The target was a bacterial DNA-binding transcriptional regulator of the IscR family.

Target sequence: MQFSSRFTIAVHILLAVNEFEGQFKTTSFFLGNSVNVNPVIIRKTLGQLKDAGLVTVEAGVGGAALAKEPKKITLWDIFCAVEDKKEDLFHFHDPNPDCPVGGNIHAVMDGRLKKFKRNLQKDMDDVTLQDLVKDLRKELKKNRKLGFAPAPAEEE

Starting minibinder sequence: GEEAAKKAVFRLFYSFHFYSQSGEFPEKIARIKREIEELAPVIAEIDNPDKKDLLEQLMEAAARH

Structure prediction before any mutation:
Amino acid sequence: MQFSSRFTIAVHILLAVNEFEGQFKTTSFFLGNSVNVNPVIIRKTLGQLKDAGLVTVEAGVGGAALAKEPKKITLWDIFCAVEDKKEDLFHFHDPNPDCPVGGNIHAVMDGRLKKFKRNLQKDMDDVTLQDLVKDLRKELKKNRKLGFAPAPAEEE
Amino acid sequence: GEEAAKKAVFRLFYSFHFYSQSGEFPEKIARIKREIEELAPVIAEIDNPDKKDLLEQLMEAAARH
């Protein structure tokens, strides 16, 4: 799974769980259709979100539910839930320390890479799932105002 | 076939959710309810518990609406 795909799939799952809550159960079969991926991928992602305390998942044919209010879930929380924390955002190679460049590349780059990660976290901490829920509701309102309803996605 | 039935069930599911949120679309809801009734015997002949569960949820939601 590519880095960006895991994160956007997770965000999509959480938005769908919130949107359909109270009307329909959001099973892995249901979510797989919305996200347009195999339900195996949905179950894996739900497991990661559950382990991070962002959802609860009922066994069998039960659905998922949010474990926290959307306003208390940041995009950084979601990112961390589905990305392996043992892997650095920027995977550093093993340089040859006997080379003048290889012996100094960490000193040249590490501070900048650390700053990039802090900036990403800051930006993602500033956006909550609730912000995205509001954005989704605006788009749905526009669809209804124009007399347009989204058609179900067709698999080809 | 089964894939066409799956697409039909999800299509009704998404449309029902969309139009049921505001009360502004009673004619669309009525049409969707009729389509659910027409699809139910087709789904009943398919041996797939996921599709049956989805249809049952849709029928229950429509009945409450």
């Amino acid at each position: 799974m590519q880095f960006s795909s895991r994160f956007t799939i997770a965000v999509h799952i959480l938005l769908a769980v919130n949107e359909f809550e109270g009307q329909f159960k959001t099973t892995s079969f249901f979510l797989g259709n919305s996200v347009n991926v195999n339900p195996v991928i949905i179950r894996k992602t739900l497991g990661q979100l559950k382990d991070a305390g962002l959802v609860t998942v009922e066994a069998g044919v039960g659905g998922a539910a949010l474990a926290k209010e959307p306003k208390k879930i940041t995009l950084w929380d979601i990112f961390c839930a589905v990305e392996d924390k043992k892997e650095d955002l920027f995977h550093f190679h093993d340089p040859n320390p006997d080379c003048p460049v290889g012996g100094n590349i960490h000193a040249v780059m590490d501070g900048r890479l650390k700053k990039f990660k802090r900036n990403l976290q800051k930006d993602m901490d500033d956006v909550t799932l609730q912000d995205l829920v509001k954005d989704l509701r605006k788009e749905l309102k526009k669809n209804r105002k124009l007399g347009f309803a989204p058609a179900p996605a067709e698999e080809e | 076939g089964e894939e066409a039935a799956k697409k039909a069930v999800f299509r009704l599911f998404y449309s029902f959710h969309f139009y049921s949120q505001s009360g502004e679309f009673p004619e669309k809801i009525a049409r969707i309810k009729r389509e659910i009734e027409e699809l139910a015997p087709v789904i009943a002949e398919i041996d797939n518990p996921d599709k049956k569960d989805l249809l049952e949820q849709l029928m229950e939601a429509a009945a409450r609406h």

All structures and binding effects described here were predicted computationally, and none was measured.

## Design 1: Tyr19

Binder tyrosine 19, which lay in helix 1 against target Ala149, was changed to leucine. With this substitution, the binder was predicted to bind less tightly than the starting design. The complex could not be modelled reliably, leaving the loss unexplained.

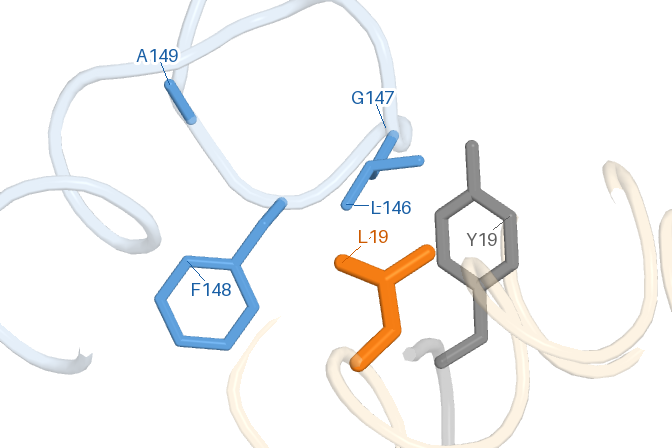
Tyrosine 19 (gray) to leucine (orange), with target residues including Phe148 and Ala149 in blue. Only one of the repeated predictions is pictured each time, with dashes for its possible hydrogen bonds; a bond that most other predictions lack is treated as absent in the text.

## Design 2: Phe18

In helix 1, phenylalanine 18 contacted target Leu140, Asn143, Arg144, Phe148 and Pro150. Changing it to histidine left predicted binding neither tighter nor looser than at the start. Histidine kept only Asn143 and Arg144, while binder Lys51 reached target Phe29, suggesting that the lost contacts were dispensable or offset.

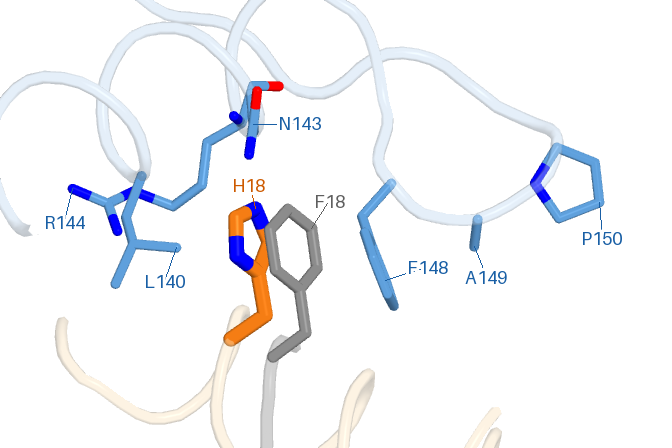
Phenylalanine 18 to histidine, near target Leu140, Asn143, Arg144 and Phe148.

## Design 3: Leu58

Leucine 58, a helix 3 residue resting on target Phe24, became phenylalanine. Under this substitution, the computed interface was weaker than the starting one. No dependable binding geometry emerged, so crowding by the larger ring was only a possibility.

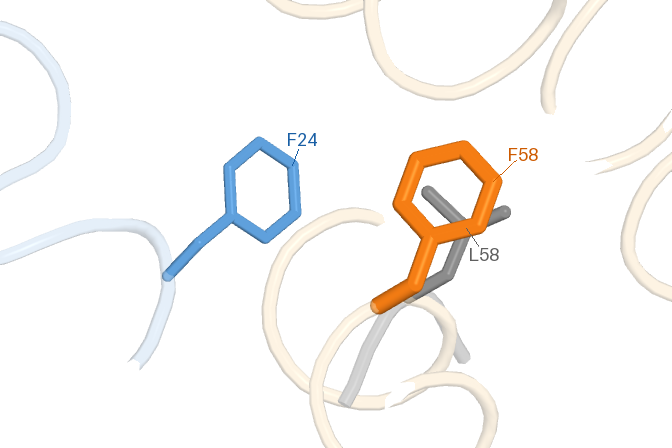
Leucine 58 to phenylalanine, beside target Phe24.

## Design 4: Lys51

Lysine 51 in helix 3, which had no persistent target contact, became methionine. This variant was a stronger predicted binder than the starting design and was carried forward. Methionine only grazed target Phe29; binder Tyr14 gained packing against target Asn33, and binder Ser20 lost its hydrogen bond to target Gln23. An uncharged side chain may have better suited the aromatic surface.

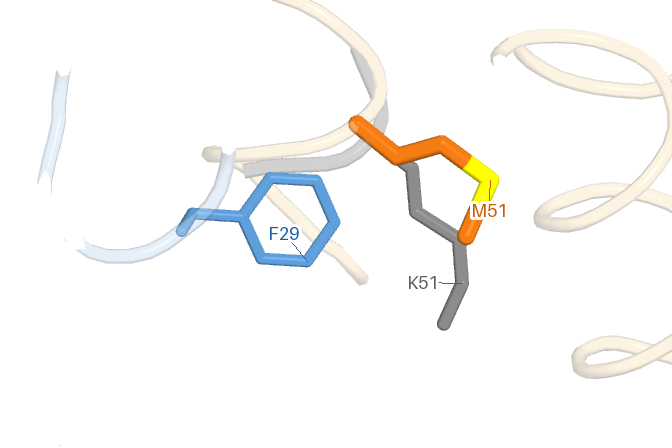
Lysine 51 to methionine, beside target Phe29.

## Design 5: Phe10

Phenylalanine 10 in helix 1, seated against target Phe29, Phe30 and Asn33, became isoleucine. The binder was then predicted to bind far less tightly than the best design so far. Isoleucine reached only Asn33, with which binder Tyr14 lost its hydrogen bond and packing. The shorter, branched side chain probably could not replace the ring against the target's phenylalanines.

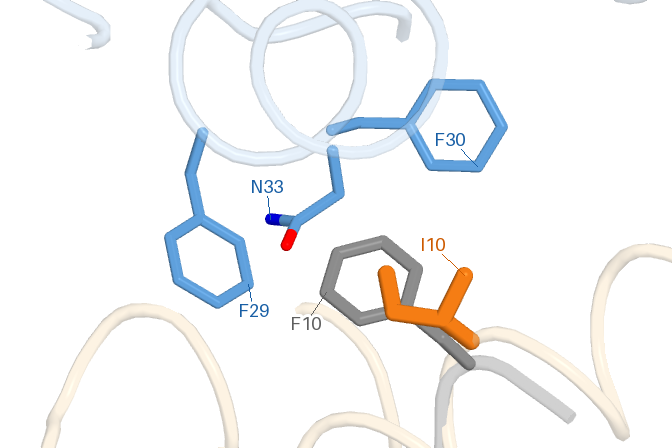
Phenylalanine 10 to isoleucine, with target Phe29, Phe30 and Asn33.

## Design 6: Met51

Methionine 51, in glancing contact with target Phe29, became tryptophan. This made modelled binding neither tighter nor looser than in the best design so far, and methionine was kept. Tryptophan settled against Phe29 and binder Phe16 and Ser20 engaged target Gln23, but binder Lys6 left Phe29. These changes may have cancelled out.

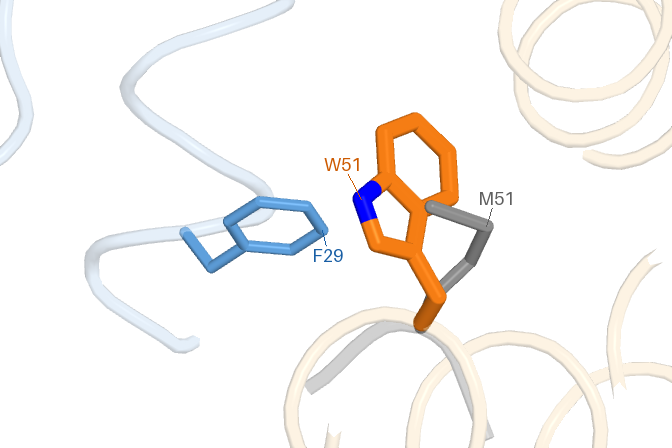
Methionine 51 to tryptophan, beside target Phe29.

## Design 7: Phe10

Phenylalanine 10 to arginine replaced the ring contacting target Phe29, Phe30 and Asn33. The predicted interface became much weaker than that of the best design so far. The binder could not be placed with confidence, although a flexible, charged side chain plausibly suited this nonpolar patch poorly.

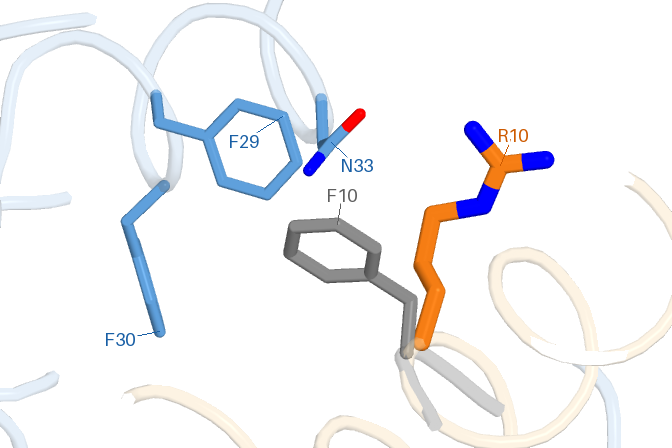
Phenylalanine 10 to arginine, with target Phe29, Phe30 and Asn33.

## Design 8: Leu54

Leucine 54 in helix 3, which brushed target Phe29 and Phe30, became tryptophan. This variant was a weaker predicted binder than the best design so far. Tryptophan spread across target Phe24, Lys25, Phe29 and Phe30, and binder Met51 met Phe29. However, binder Tyr14 lost its packing on target Asn33 and its hydrogen bond to the Ser34 backbone, and binder Phe25 left target Arg144. The added bulk probably displaced other parts of the interface.

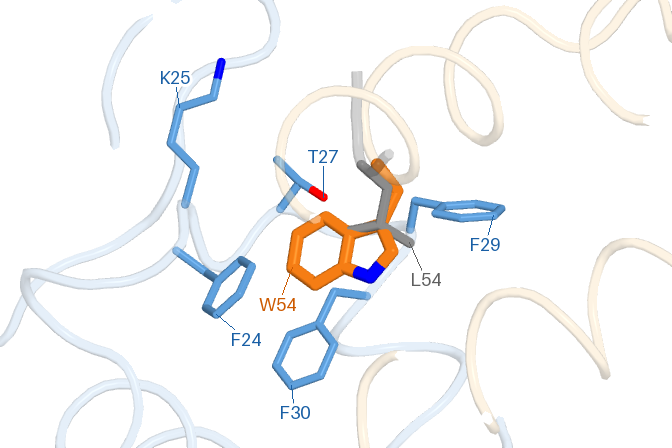
Leucine 54 to tryptophan, among target Phe24, Lys25, Phe29 and Phe30.

## Design 9: Tyr14

Tyrosine 14 in helix 1 touched target Phe30 and Asn33 and hydrogen-bonded to Asn33 and the Ser34 backbone. With serine in its place, the binder was expected to bind much less tightly than the best design so far. No reliable complex was obtained, but serine was presumably too short to reach the same partners.

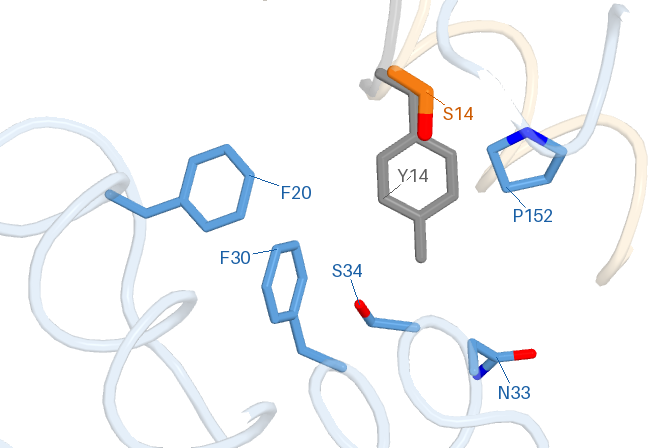
Tyrosine 14 to serine, near target Phe20, Phe30, Asn33 and Ser34.

## Design 10: Leu54

Leucine 54 to alanine shortened the side chain that lightly touched target Phe29 and Phe30. It made predicted binding far tighter than in the best design so far and was carried forward with Met51. Alanine merely skimmed Phe29, but binder Met51 now packed there, and target Gln23 regained contact with binder Phe16 and a hydrogen bond with Ser20. Binder Tyr14 and Phe25 lost packing on target Asn33 and Arg144, respectively. The small, helix-favoring residue may have let its neighbors seat better.

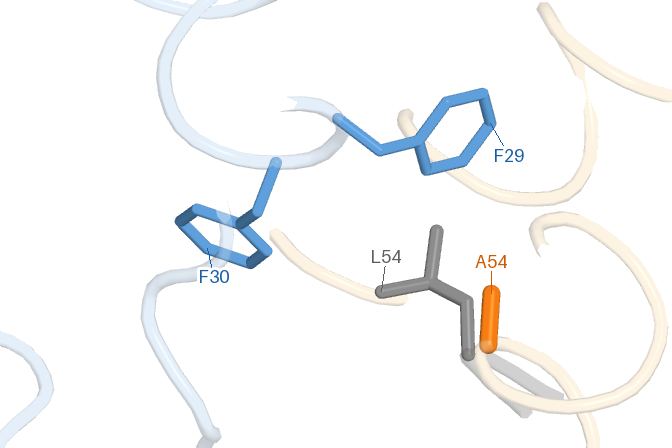
Leucine 54 to alanine, beside target Phe29 and Phe30.

## Design 11: Phe25

Phenylalanine 25, a loop residue in marginal contact with target Arg144, became aspartate. The computed interface was neither stronger nor weaker than that of the best design so far, and phenylalanine was kept. Binder Asp25 and Glu24 formed salt bridges with Arg144, and Ser22 hydrogen-bonded to it. Binder Arg11 reached target Ala153, while binder Phe18 left target Asn143. The cost of removing water from the polar groups may have offset their pairing.

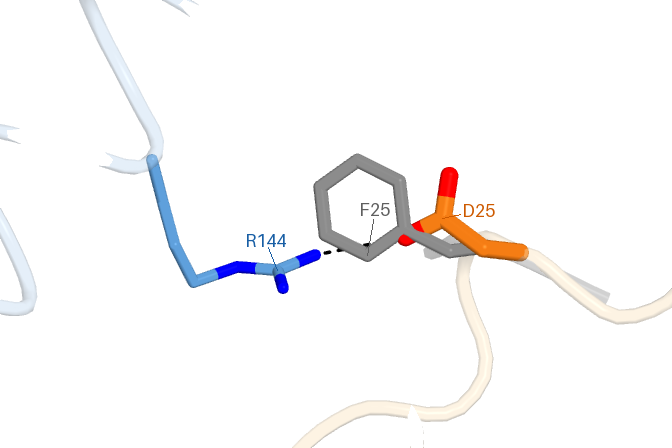
Phenylalanine 25 to aspartate, beside target Arg144.

## Design 12: Tyr14

Tyrosine 14, now lying against target Phe20 and hydrogen-bonded to Asn33 and the Ser34 backbone, became phenylalanine. This variant was a far weaker predicted binder than the best design so far. The ring still met Phe20 but the hydrogen bonds were gone, pointing to a major role for the hydroxyl.

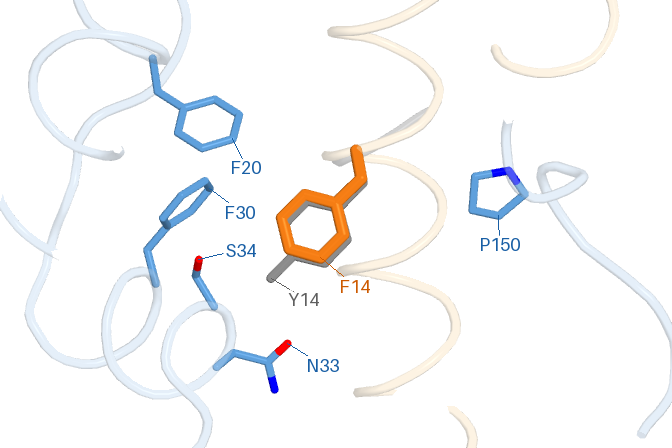
Tyrosine 14 to phenylalanine, near target Phe20, Asn33 and Ser34.

## Design 13: Phe10

Phenylalanine 10, still against target Phe29, Phe30 and Asn33, became leucine. With this substitution, modelled binding was far less tight than in the best design so far. Leucine retained only Asn33, and binder Tyr14 lost its hydrogen bonds, although binder Phe25 regained target Arg144. Hydrophobicity without the ring's shape seemed insufficient.

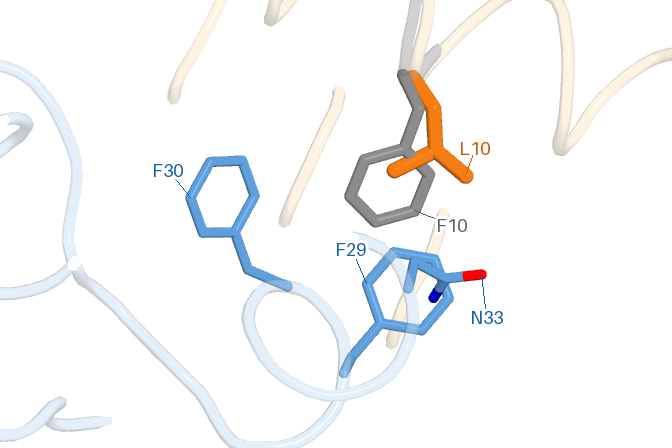
Phenylalanine 10 to leucine, with target Phe29, Phe30 and Asn33.

## Design 14: Phe10

Phenylalanine 10 to aspartate put a negative charge where the ring had met target Phe29, Phe30 and Asn33. It made predicted binding much looser than in the best design so far. Aspartate touched and hydrogen-bonded to Asn33, binder Lys6 traded Phe29 for a hydrogen bond to Asn33, and binder Tyr14 lost its own bond there. The new polar contacts apparently could not replace aromatic packing.

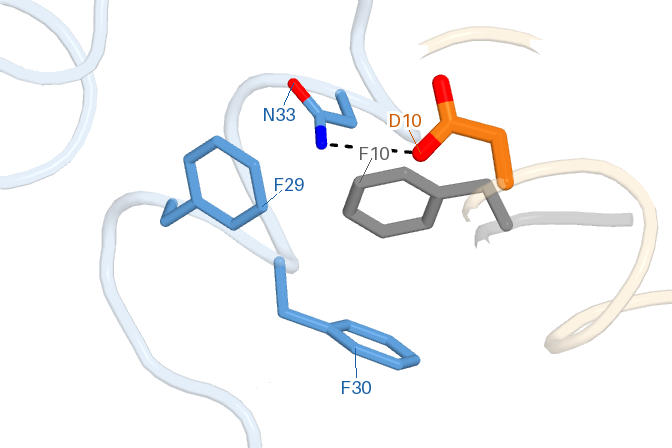
Phenylalanine 10 to aspartate, with target Phe29, Phe30 and Asn33.

## Design 15: Phe13

Phenylalanine 13 in helix 1, which leaned on target Phe24 and Phe30, became valine. The predicted interface grew stronger than that of the best design so far, and the substitution was kept. Valine held the same partners, binder Phe18 gained target Leu140, and binder Met51 lost its packing on target Phe29. The smaller side chain may have eased crowding, though the contacts did not establish this.

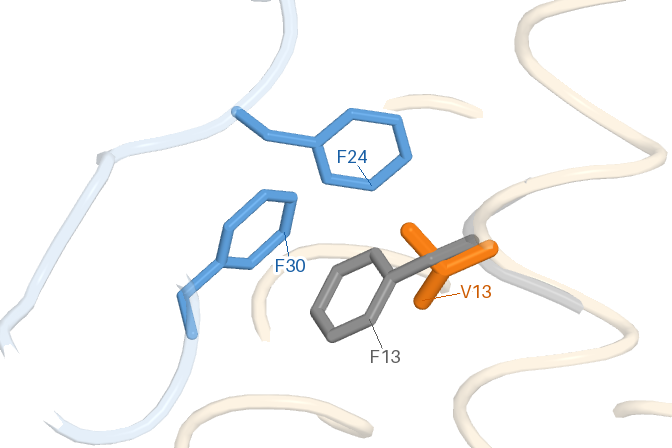
Phenylalanine 13 to valine, beside target Phe24 and Phe30.

## Design 16: Ser20

Serine 20 in helix 1, hydrogen-bonded to target Gln23, became tyrosine. This variant was a much weaker predicted binder than the best design so far. Tyrosine scarcely reached Gln23 and lost the bond. Because design 4 had improved despite losing that bond, the ring's bulk probably contributed.

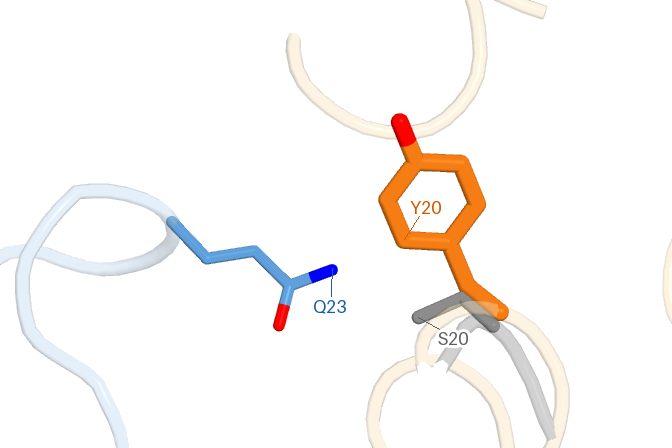
Serine 20 to tyrosine, beside target Gln23.

## Overall result

Design 15 was the best overall, combining lysine 51 to methionine, leucine 54 to alanine and phenylalanine 13 to valine. Its interface was modelled with confidence, and its predicted binding was far stronger than that of the starting design.

Final sequence: GEEAAKKAVFRLVYSFHFYSQSGEFPEKIARIKREIEELAPVIAEIDNPDMKDALEQLMEAAARH

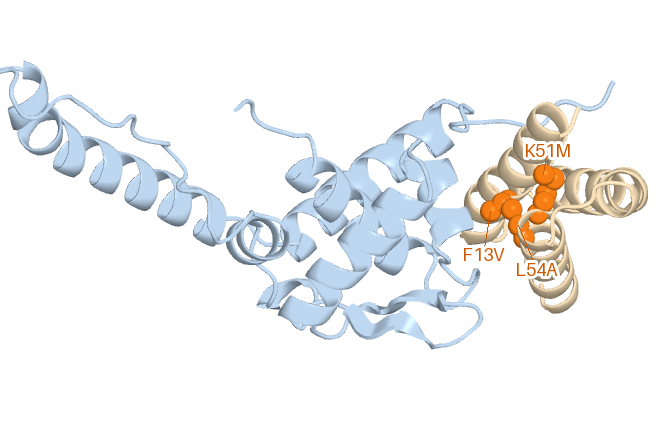
The final complex, with the target in pale blue, the binder in pale orange and the substituted side chains as orange spheres.

The predictions favored an interface carried by binder helix 1, with phenylalanine at position 10 against target Phe29 and Phe30, tyrosine at 14 hydrogen-bonded to target Asn33 and the Ser34 backbone, and a small polar serine at 20 beside target Gln23. Around the target's aromatic patch, they preferred valine at 13, alanine at 54, leucine over phenylalanine at 58, and a nonpolar residue at 51. Binder His17 hydrogen-bonded to target Glu19 and Gln23, and binder Gln57 to the backbone of target Lys25, but neither was varied. Positions 18 and 25 tolerated the polar replacements tried, without gain.

The predictions disfavored removing the ring at 10, removing the ring or hydroxyl at 14, replacing tyrosine 19 with leucine, and placing bulky aromatics at 20, 54 or 58.